A minibinder against bacterial ribonuclease P protein

The target is the protein component of bacterial ribonuclease P, the enzyme that trims the 5′ ends of precursor tRNAs. The site spans a β-sheet face, an exposed strand edge and the flanking helices, mixing hydrophobic patches with many lysines and arginines.

Target sequence: MHNLKTDSDFSFKKENRIKSKNAFQIVYKTGRSVVDSMSVMYVLANDEKNIKIGFAVGKKMGNAVVRNRVKRLMREVFRHRRSELKDSIHIIWVARKKLIAADIYTYDRIFMRLAKRAGILK

Starting binder, 89 residues: QAREERRAFRRAIRRALEVSPANVLLVILAVLVQLLFGDPDEEFEFEFDGEGGEQLAKIAEEFAREVISELSPEERAEFRELLRESLSQ

Here is the predicted structure of the unmutated complex.
């Protein structure tokens, strides 16, 4: 049984908390987030001459069929719009509950609105 | 046994950052926002366009959760306020 949060762990816990706080501050300051009622987009510049994207959906937002549809529609939108985006960026696009039941045209409209606000359109 | 798992986990996050720093950092950011402003019990399922990334995303999500779990309520409130200010800009 370990108890790393006892009094003997005070300096370890304090050091760990300080380092974790600084790491989170660095991460959130280097990344950009743009939020909408239907999804969130996170963007980070990179040094490569391409675009990388990840798609995320919460496991509690639906069963596997629902989640796979969401990711598929997000992927289709990105592939359609890729040529309109600046390069040298990495994107994470996260679905929120309201996006789950929407049609592909809504996915497309939301993606482009967030991309414009994030400053990643050509 | 728990110590060995934590050491192995810490090595895994360090290696993940060496392989794909941008991917890992953005996953951490997304998870932090979910933990601080959304449902803290939600887990993300990630898919990346191109090869790999899903396993690295699981590692990054577990790291973010571990770090948050060790924050005091005051530290969590501080992080929440900093992030809220960034989002309102």
């Amino acid at each position: 049984m370990h108890n790393l949060k006892t009094d003997s762990d005070f300096s370890f816990k304090k050091e760990n908390r300080i380092k974790s706080k600084n790491a989170f501050q660095i991460v959130y300051k280097t990344g950009r987030s743009v939020v909408d009622s239907m999804s969130v987009m996170y963007v980070l510049a990179n040094d490569e001459k391409n675009i990388k994207i990840g798609f995320a959906v919460g496991k509690k937002m639906g069963n596997a069929v629902v989640r796979n549809r969401v990711k598929r529609l997000m992927r289709e939108v990105f592939r359609h719009r890729r040529s309109e985006l600046k390069d040298s960026i990495h994107i994470i696009w996260v679905a929120r509950k309201k996006l789950i039941a929407a049609d592909i045209y809504t996915y497309d409209r939301i993606f482009m609105r967030l991309a414009k606000r994030a400053g990643i359109l050509k | 046994q728990a110590r060995e798992e934590r050491r192995a986990f810490r090595r895994a996050i360090r290696r993940a950052l060496e392989v794909s720093p941008a991917n890992v950092l953005l996953v951490i950011l997304a998870v932090l926002v979910q933990l601080l402003f959304g449902d803290p019990d939600e887990e993300f399922e990630f898919e990346f366009d191109g090869e790999g990334g899903e396993q690295l995303a699981k590692i990054a999500e577990e790291f973010a959760r571990e770090v948050i779990s060790e924050l005091s309520p005051e530290e969590r409130a501080e992080f929440r306020e900093l992030l809220r200010e960034s989002l309102s800009q």

The starting binder laid its second helix across the target's sheet, around Tyr42, Leu44 and His90. Its acidic strand paired with the target's Ile53–Lys59 edge, and its last two helices covered target Phe24 and Tyr28. All structures and outcomes here were computed, and none was tested by experiment. Each variant changed the binder and was compared with the working design, the best up to that point.

1. Ile28→Leu with Glu47→Lys was disfavored by the calculation. Binder Glu47 had formed a salt bridge with target Arg75. Lysine kept the backbone hydrogen bond to target Phe55 but brought a positive charge near that arginine, and the pose shifted. Repulsion is a plausible cause, although Leu28, which added a contact with target Val27, may have contributed.

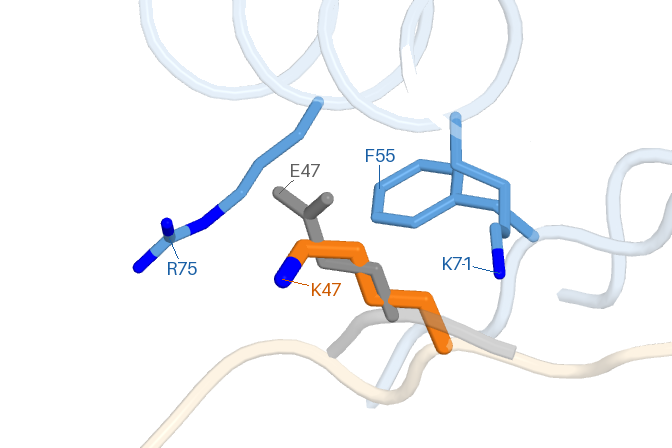
Glu47→Lys beside target Phe55, Lys71 and Arg75, with the old side chain gray, the new one orange and target residues blue. Here and below, any dashes link polar atoms that lie close in one sampled model; some don't hold up in repeat predictions, and the text doesn't count them.

2. With Ala30→Met, Asp49→Gln, Glu75→Val and Glu78→Ser, predicted affinity fell sharply. Binder position 49, just past the strand, lost its backbone bond to target Ile53, and the two fourth-helix changes removed salt bridges to target Arg17 and Lys21. Met30 reached target Val94, but in a shifted pose.

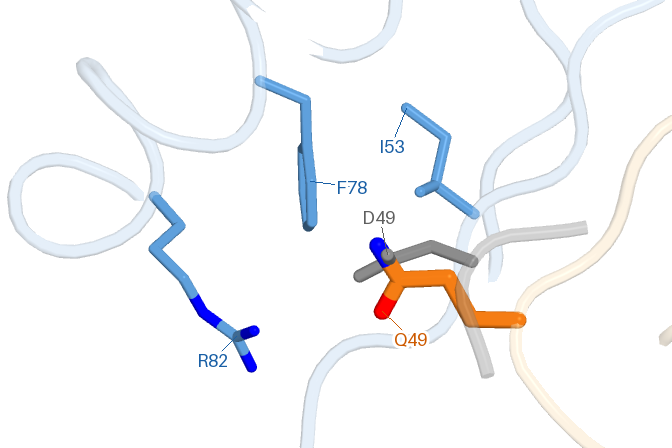
Asp49→Gln with target Ile53, Phe78 and Arg82, the old binder superimposed on the new pose.

3. The modelled interface deteriorated badly with Leu26→Ile, Glu42→Leu, Glu43→Arg and Glu78→Pro. Ile26 kept the leucine's neighbors on the sheet. The loop before the binder's strand, however, lost hydrogen bonds from position 42 to the backbone of target Lys59 and Lys60, plus the salt bridge from 43 to Lys59. Proline removed the bridge to target Lys21 and may have strained its own helix.

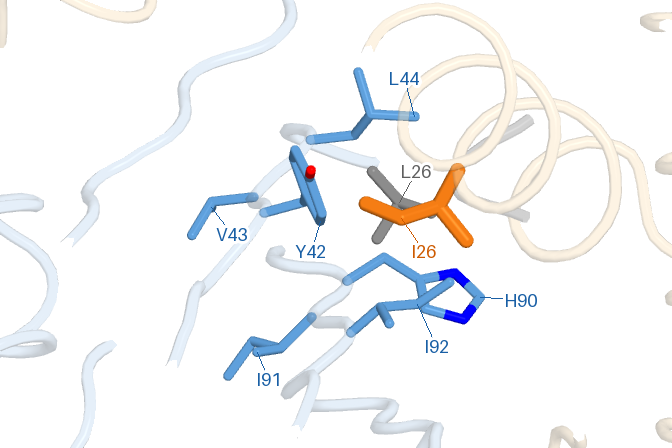
Leu26→Ile with target Tyr42, Val43, Leu44, His90, Ile91 and Ile92.

4. Asp41→Val and Phe48→Asp together were predicted to be very harmful, and the binder could no longer be placed reliably. Binder Asp41 had only grazed target Lys60, whereas Phe48 had rested against target Gly54 and Ile92. Putting a carboxylate on that nonpolar patch seems the likelier problem.

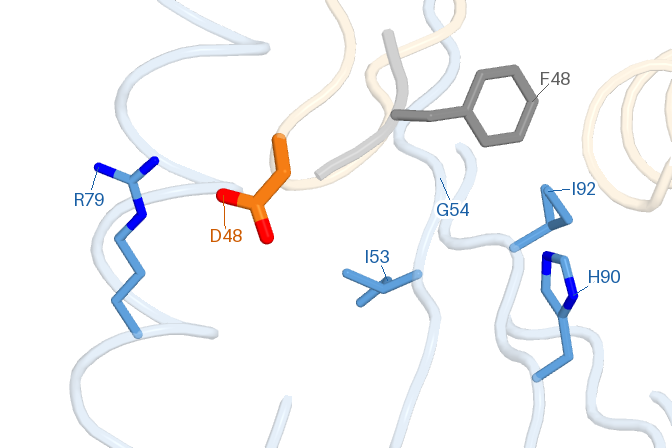
Phe48→Asp with target Ile53, Gly54, Arg79, His90 and Ile92, the variant superimposed on the earlier pose.

5. The variant carrying Leu29→Tyr, Val33→Met, Glu47→Phe and Phe48→Leu was predicted to bind more weakly. On the binder's helix, Tyr29 and Met33 still met target Tyr42. On its strand, Phe47 could not pair with the charge of target Arg75, and the smaller Leu48 hardly reached Gly54 and Ile92. Those two losses may explain the decline.

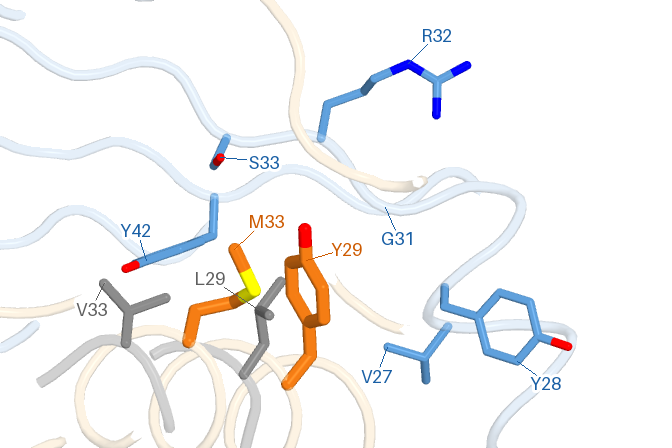
Leu29→Tyr and Val33→Met with target Val27, Tyr28, Gly31, Ser33 and Tyr42.

6. Glu45→Arg with Glu78→Lys was strongly disfavored and left no dependable model of the complex. Binder Glu45 had bridged target Arg67 and Lys71, and Glu78 had paired with target Lys21. Both reversals put positive side chains where the target is already positive, so repulsion probably contributed.

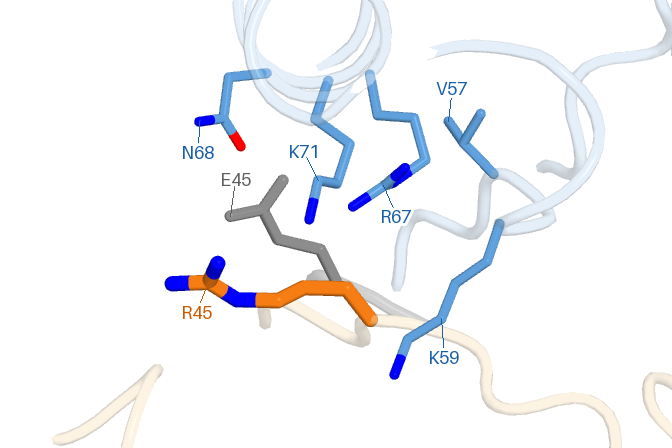
Glu45→Arg with target Val57, Lys59, Arg67, Asn68 and Lys71.

7. Predicted affinity dropped steeply with Arg6→Gln, Leu32→Met, Phe44→Gln and Ala64→Leu. The binder's Phe44 ring had covered target Ala56 and Val94; glutamine exchanged that burial for a hydrogen bond to the Gly58 backbone, probably a poor trade. The pose shifted, Met32 added target Val27, and neither Gln6 nor Leu64 made a lasting contact.

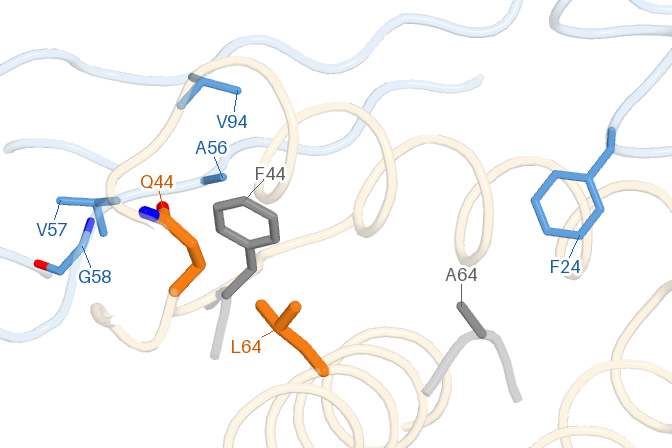
Phe44→Gln and Ala64→Leu with target Phe24, Ala56, Val57, Gly58 and Val94.

8. Leu26→Val with Glu47→Gln made the modelled interface much worse. The shorter valine no longer reached target Val43 or Ile91. Glutamine preserved the backbone pairing but lost target Lys71 and Arg75. Thinner packing, the missing charge or both could be responsible.

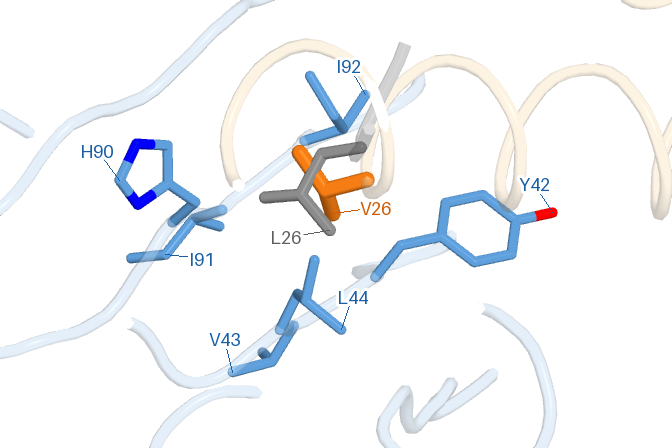
Leu26→Val with target Tyr42, Val43, Leu44, His90, Ile91 and Ile92.

9. The pair Phe46→Tyr and Glu78→Ser was predicted to bind far more weakly. Tyr46 stayed against target Ala56, while Ser78 gave up the bridge to target Lys21. Burying the new hydroxyl might be costly, but the contacts do not readily explain so large a fall.

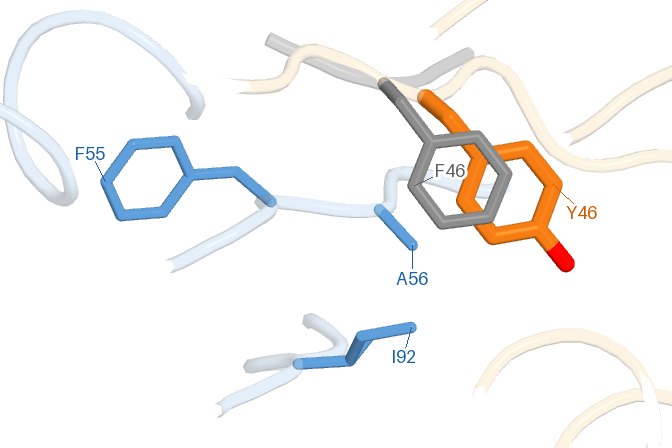
Phe46→Tyr with target Phe55, Ala56 and Ile92.

10. The calculation heavily disfavored Leu26→Met, Glu43→Met, Phe46→Val and Glu70→Gln. In a shifted pose, Met26 lay toward target Lys52 and Ile53, away from Tyr42 and Leu44, and Met43 lost both links to target Lys59. Val46 still touched target Ala56 and Gln70 engaged Arg17, evidently without compensating.

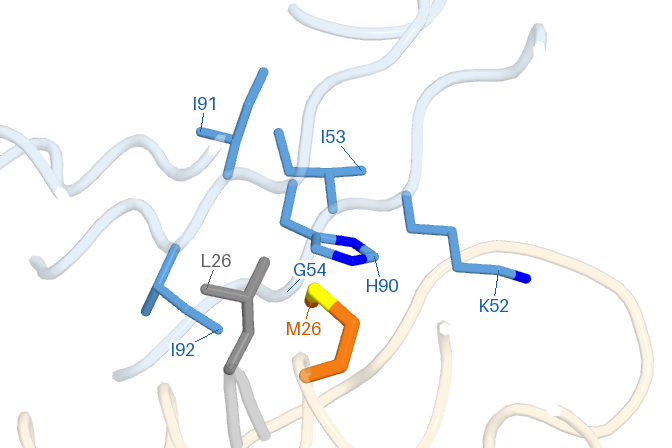
Leu26→Met with target Lys52, Ile53, Gly54, His90, Ile91 and Ile92, the old binder superimposed on the new pose.

11. With Ala22→Arg, Leu29→Lys, Asp49→Ile and Glu78→Gln, predicted affinity rose. Binder Arg22 formed a salt bridge with target Asp47 and a hydrogen bond to the Ala45 backbone. Lys29 kept a nonpolar contact with target Tyr42 while bonding to Ser33 and the backbone of Tyr28 and Thr30. Ile49 retained its backbone bond and spread over target Ile53, Phe55, Arg75 and Phe78. No single change can be credited, but the Glu78 bridge to target Lys21 was dispensable here. This became the working design.

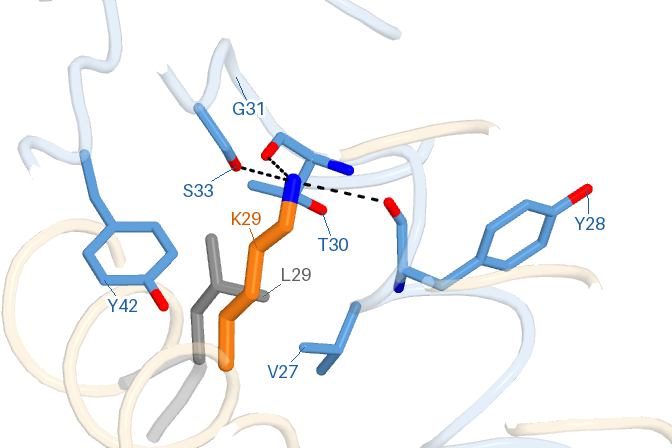
Leu29→Lys with target Val27, Tyr28, Thr30, Gly31, Ser33 and Tyr42.

12. Glu45→Arg and Glu47→Gln were predicted to be severely harmful, with no reliable placement of the binder. They removed the strand's carboxylates facing target Arg67, Lys71 and Arg75 and added a positive charge. As in variant 6, arginine at 45 probably clashed electrostatically with this basic patch.

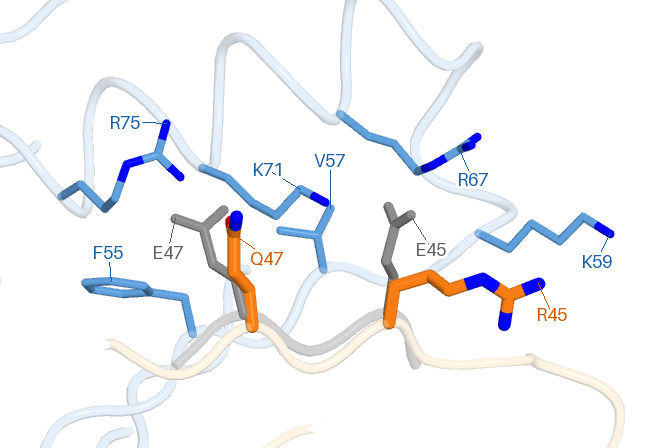
Glu45→Arg and Glu47→Gln with target Phe55, Val57, Lys59, Arg67, Lys71 and Arg75.

13. Asn23→Leu with Ser88→Asn was favored by the calculation, and both changes were carried forward. Binder position 23 gave up a hydrogen bond to target His90 and now only brushed His90 and Ile92, while 88 stayed clear of the target. Target Ile92 switched its contact from binder Phe46 to Phe48. These small differences leave the gain unexplained.

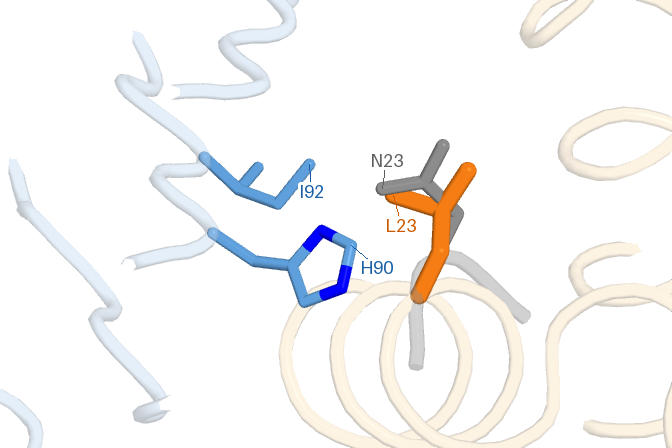
Asn23→Leu with target His90 and Ile92.

14. The modelled interface deteriorated with Leu26→Ile and Lys29→Arg. Ile26 met the same target residues as leucine. Arg29 still bonded to target Thr30 and Ser33, but took the backbone of Val27 instead of Tyr28. With contacts so similar, the cause is unclear; β-branched isoleucine may suit the helix less well.

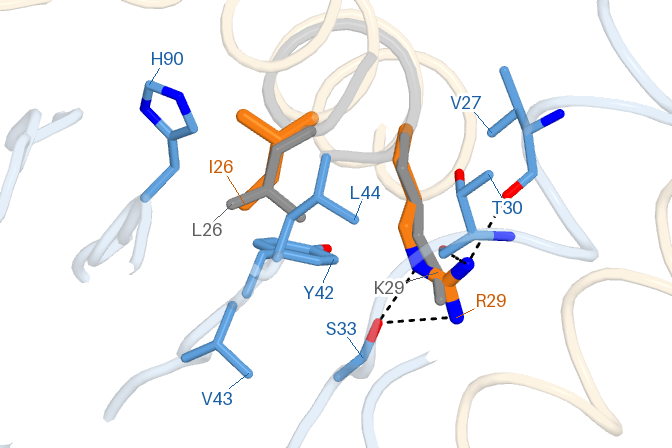
Lys29→Arg and Leu26→Ile with target Val27, Thr30, Ser33, Tyr42, Val43, Leu44 and His90.

15. Ser20→Asp with Glu45→Asp was predicted to bind more tightly and became the working design. In the loop before the binder's second helix, Ser20 had scarcely reached target His90; aspartate hydrogen-bonded to it and formed a salt bridge with Lys52. The shorter Asp45 kept both bridges to target Arg67 and Lys71 and nestled against them and Val57. Either change could account for the gain.

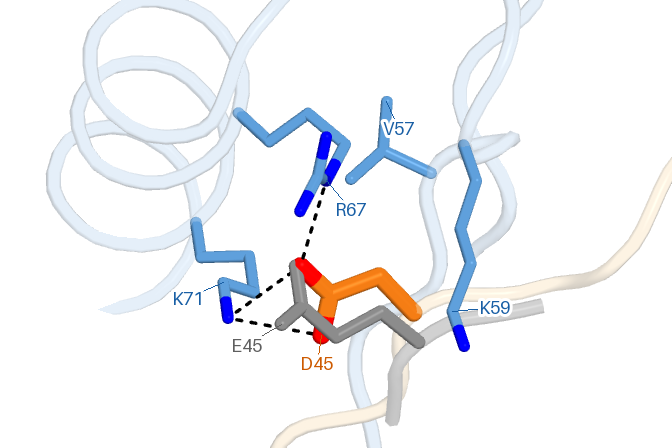
Glu45→Asp with target Val57, Lys59, Arg67 and Lys71.

16. Asp20→Ser, Leu23→Asp, Asp45→Glu and Ile49→Pro sent predicted affinity far down. The two reversions undid the bonds to target Lys52 and His90 and the closer fit at 45, although Asp23 supplied its own bond to His90. Proline, which has no amide hydrogen, lost the backbone bond to target Ile53 along with the Phe55 and Phe78 contacts, probably deepening the fall.

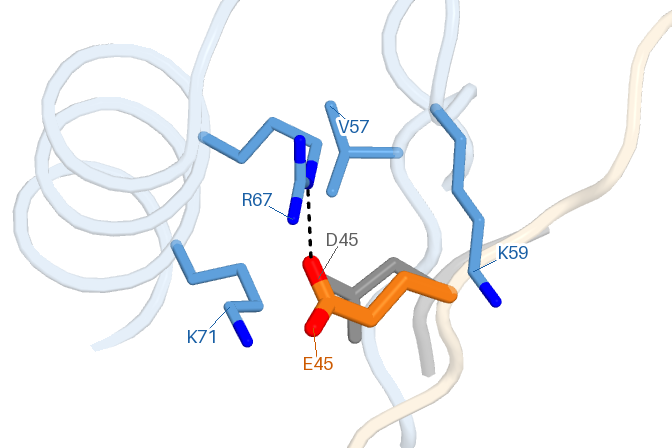
Asp45→Glu with target Val57, Lys59, Arg67 and Lys71.

17. Arg22→Ala with Leu25→Pro was predicted to be harmful. Alanine still touched target Leu44 and His90 but could not bond to Asp47 or the Ala45 backbone. Pro25 largely lost target Thr30 and may have distorted the binder's helix, so the arginine's share of the effect is uncertain.

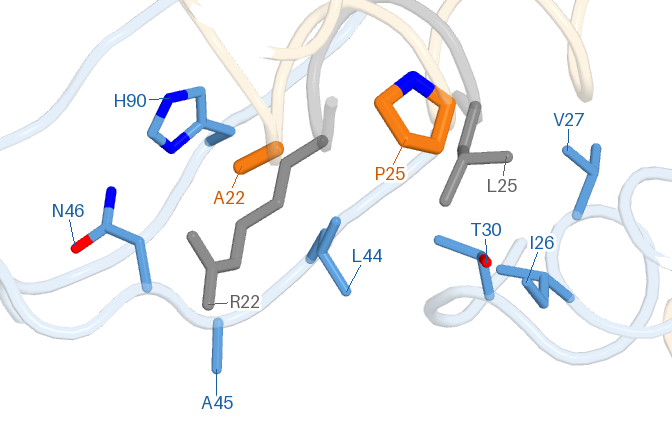
Arg22→Ala and Leu25→Pro with target Val27, Thr30, Leu44, Ala45, Asn46 and His90.

18. The calculation disfavored Leu17→Val, Asp20→Glu, Phe48→Tyr and Phe79→Asn. Val17 lost target Phe12, and Glu20 kept the Lys52 bridge but not the His90 bond. Tyr48 bonded to target His90 while leaving Gly54 and Ile92, and Asn79 traded target Lys21 and Phe24 for Tyr28. The new hydrogen bonds apparently did not repay the lost hydrophobic contacts.

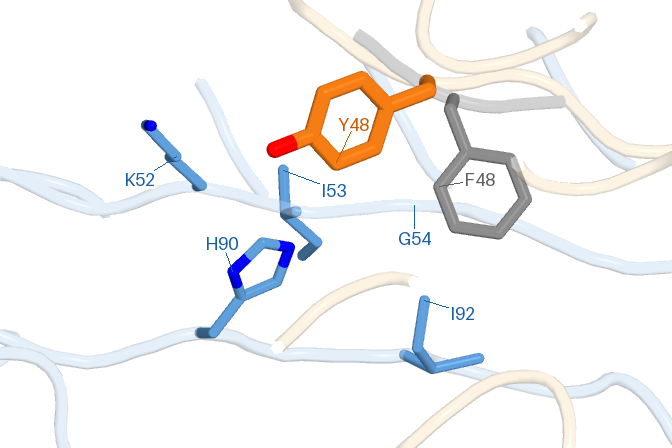
Phe48→Tyr with target Lys52, Ile53, Gly54, His90 and Ile92.

The best design overall was variant 15, which also carried the changes from variants 11 and 13. It was predicted to bind far more tightly than the starting binder, with a confidently modelled interface.

Final sequence: QAREERRAFRRAIRRALEVDPRLVLLVIKAVLVQLLFGDPDEEFDFEFIGEGGEQLAKIAEEFAREVISELSPEERAQFRELLRESLNQ

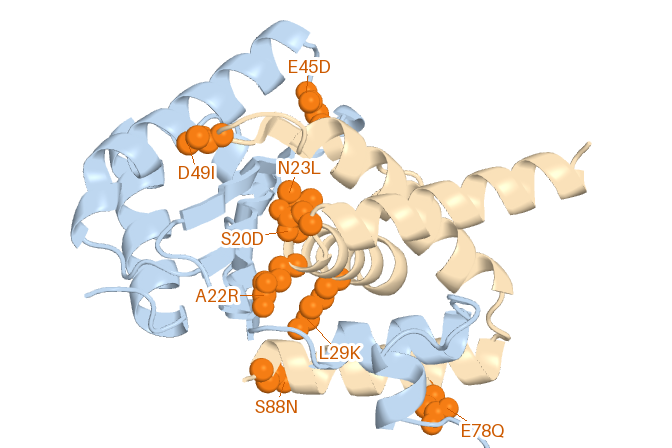
The final complex, with the target pale blue, the binder pale orange and side chains that differ from the start shown as orange spheres.

Because changes always came in groups, preferences at single positions remain inferences. The predictions favor a binder strand that pairs with the target's exposed edge and alternates acidic and aromatic side chains. Asp45 and Glu47 meet target Arg67, Lys71 and Arg75, while phenylalanines at 44, 46 and 48 cover target Val94, Ala56, Gly54 and Ile92. Binder Glu42 and Glu43 hold target Lys59 and Lys60 at one end, and the hydrophobic Ile49 reaches target Phe55 and Phe78 at the other.

Around the second helix, they favor leucine at 26 on the target's sheet, aspartate at 20 beside target Lys52 and His90, and long basic side chains where acceptors are available: Arg22 by target Asp47 and Lys29 by target Ser33. Leu23 belonged to a favored pair, for unclear reasons, and binder Phe79 and Leu82 cover target Phe24. The calculations argue against positive or neutral replacements for the strand's acids, polar or smaller replacements for its phenylalanines, and proline at 25, 49 or 78.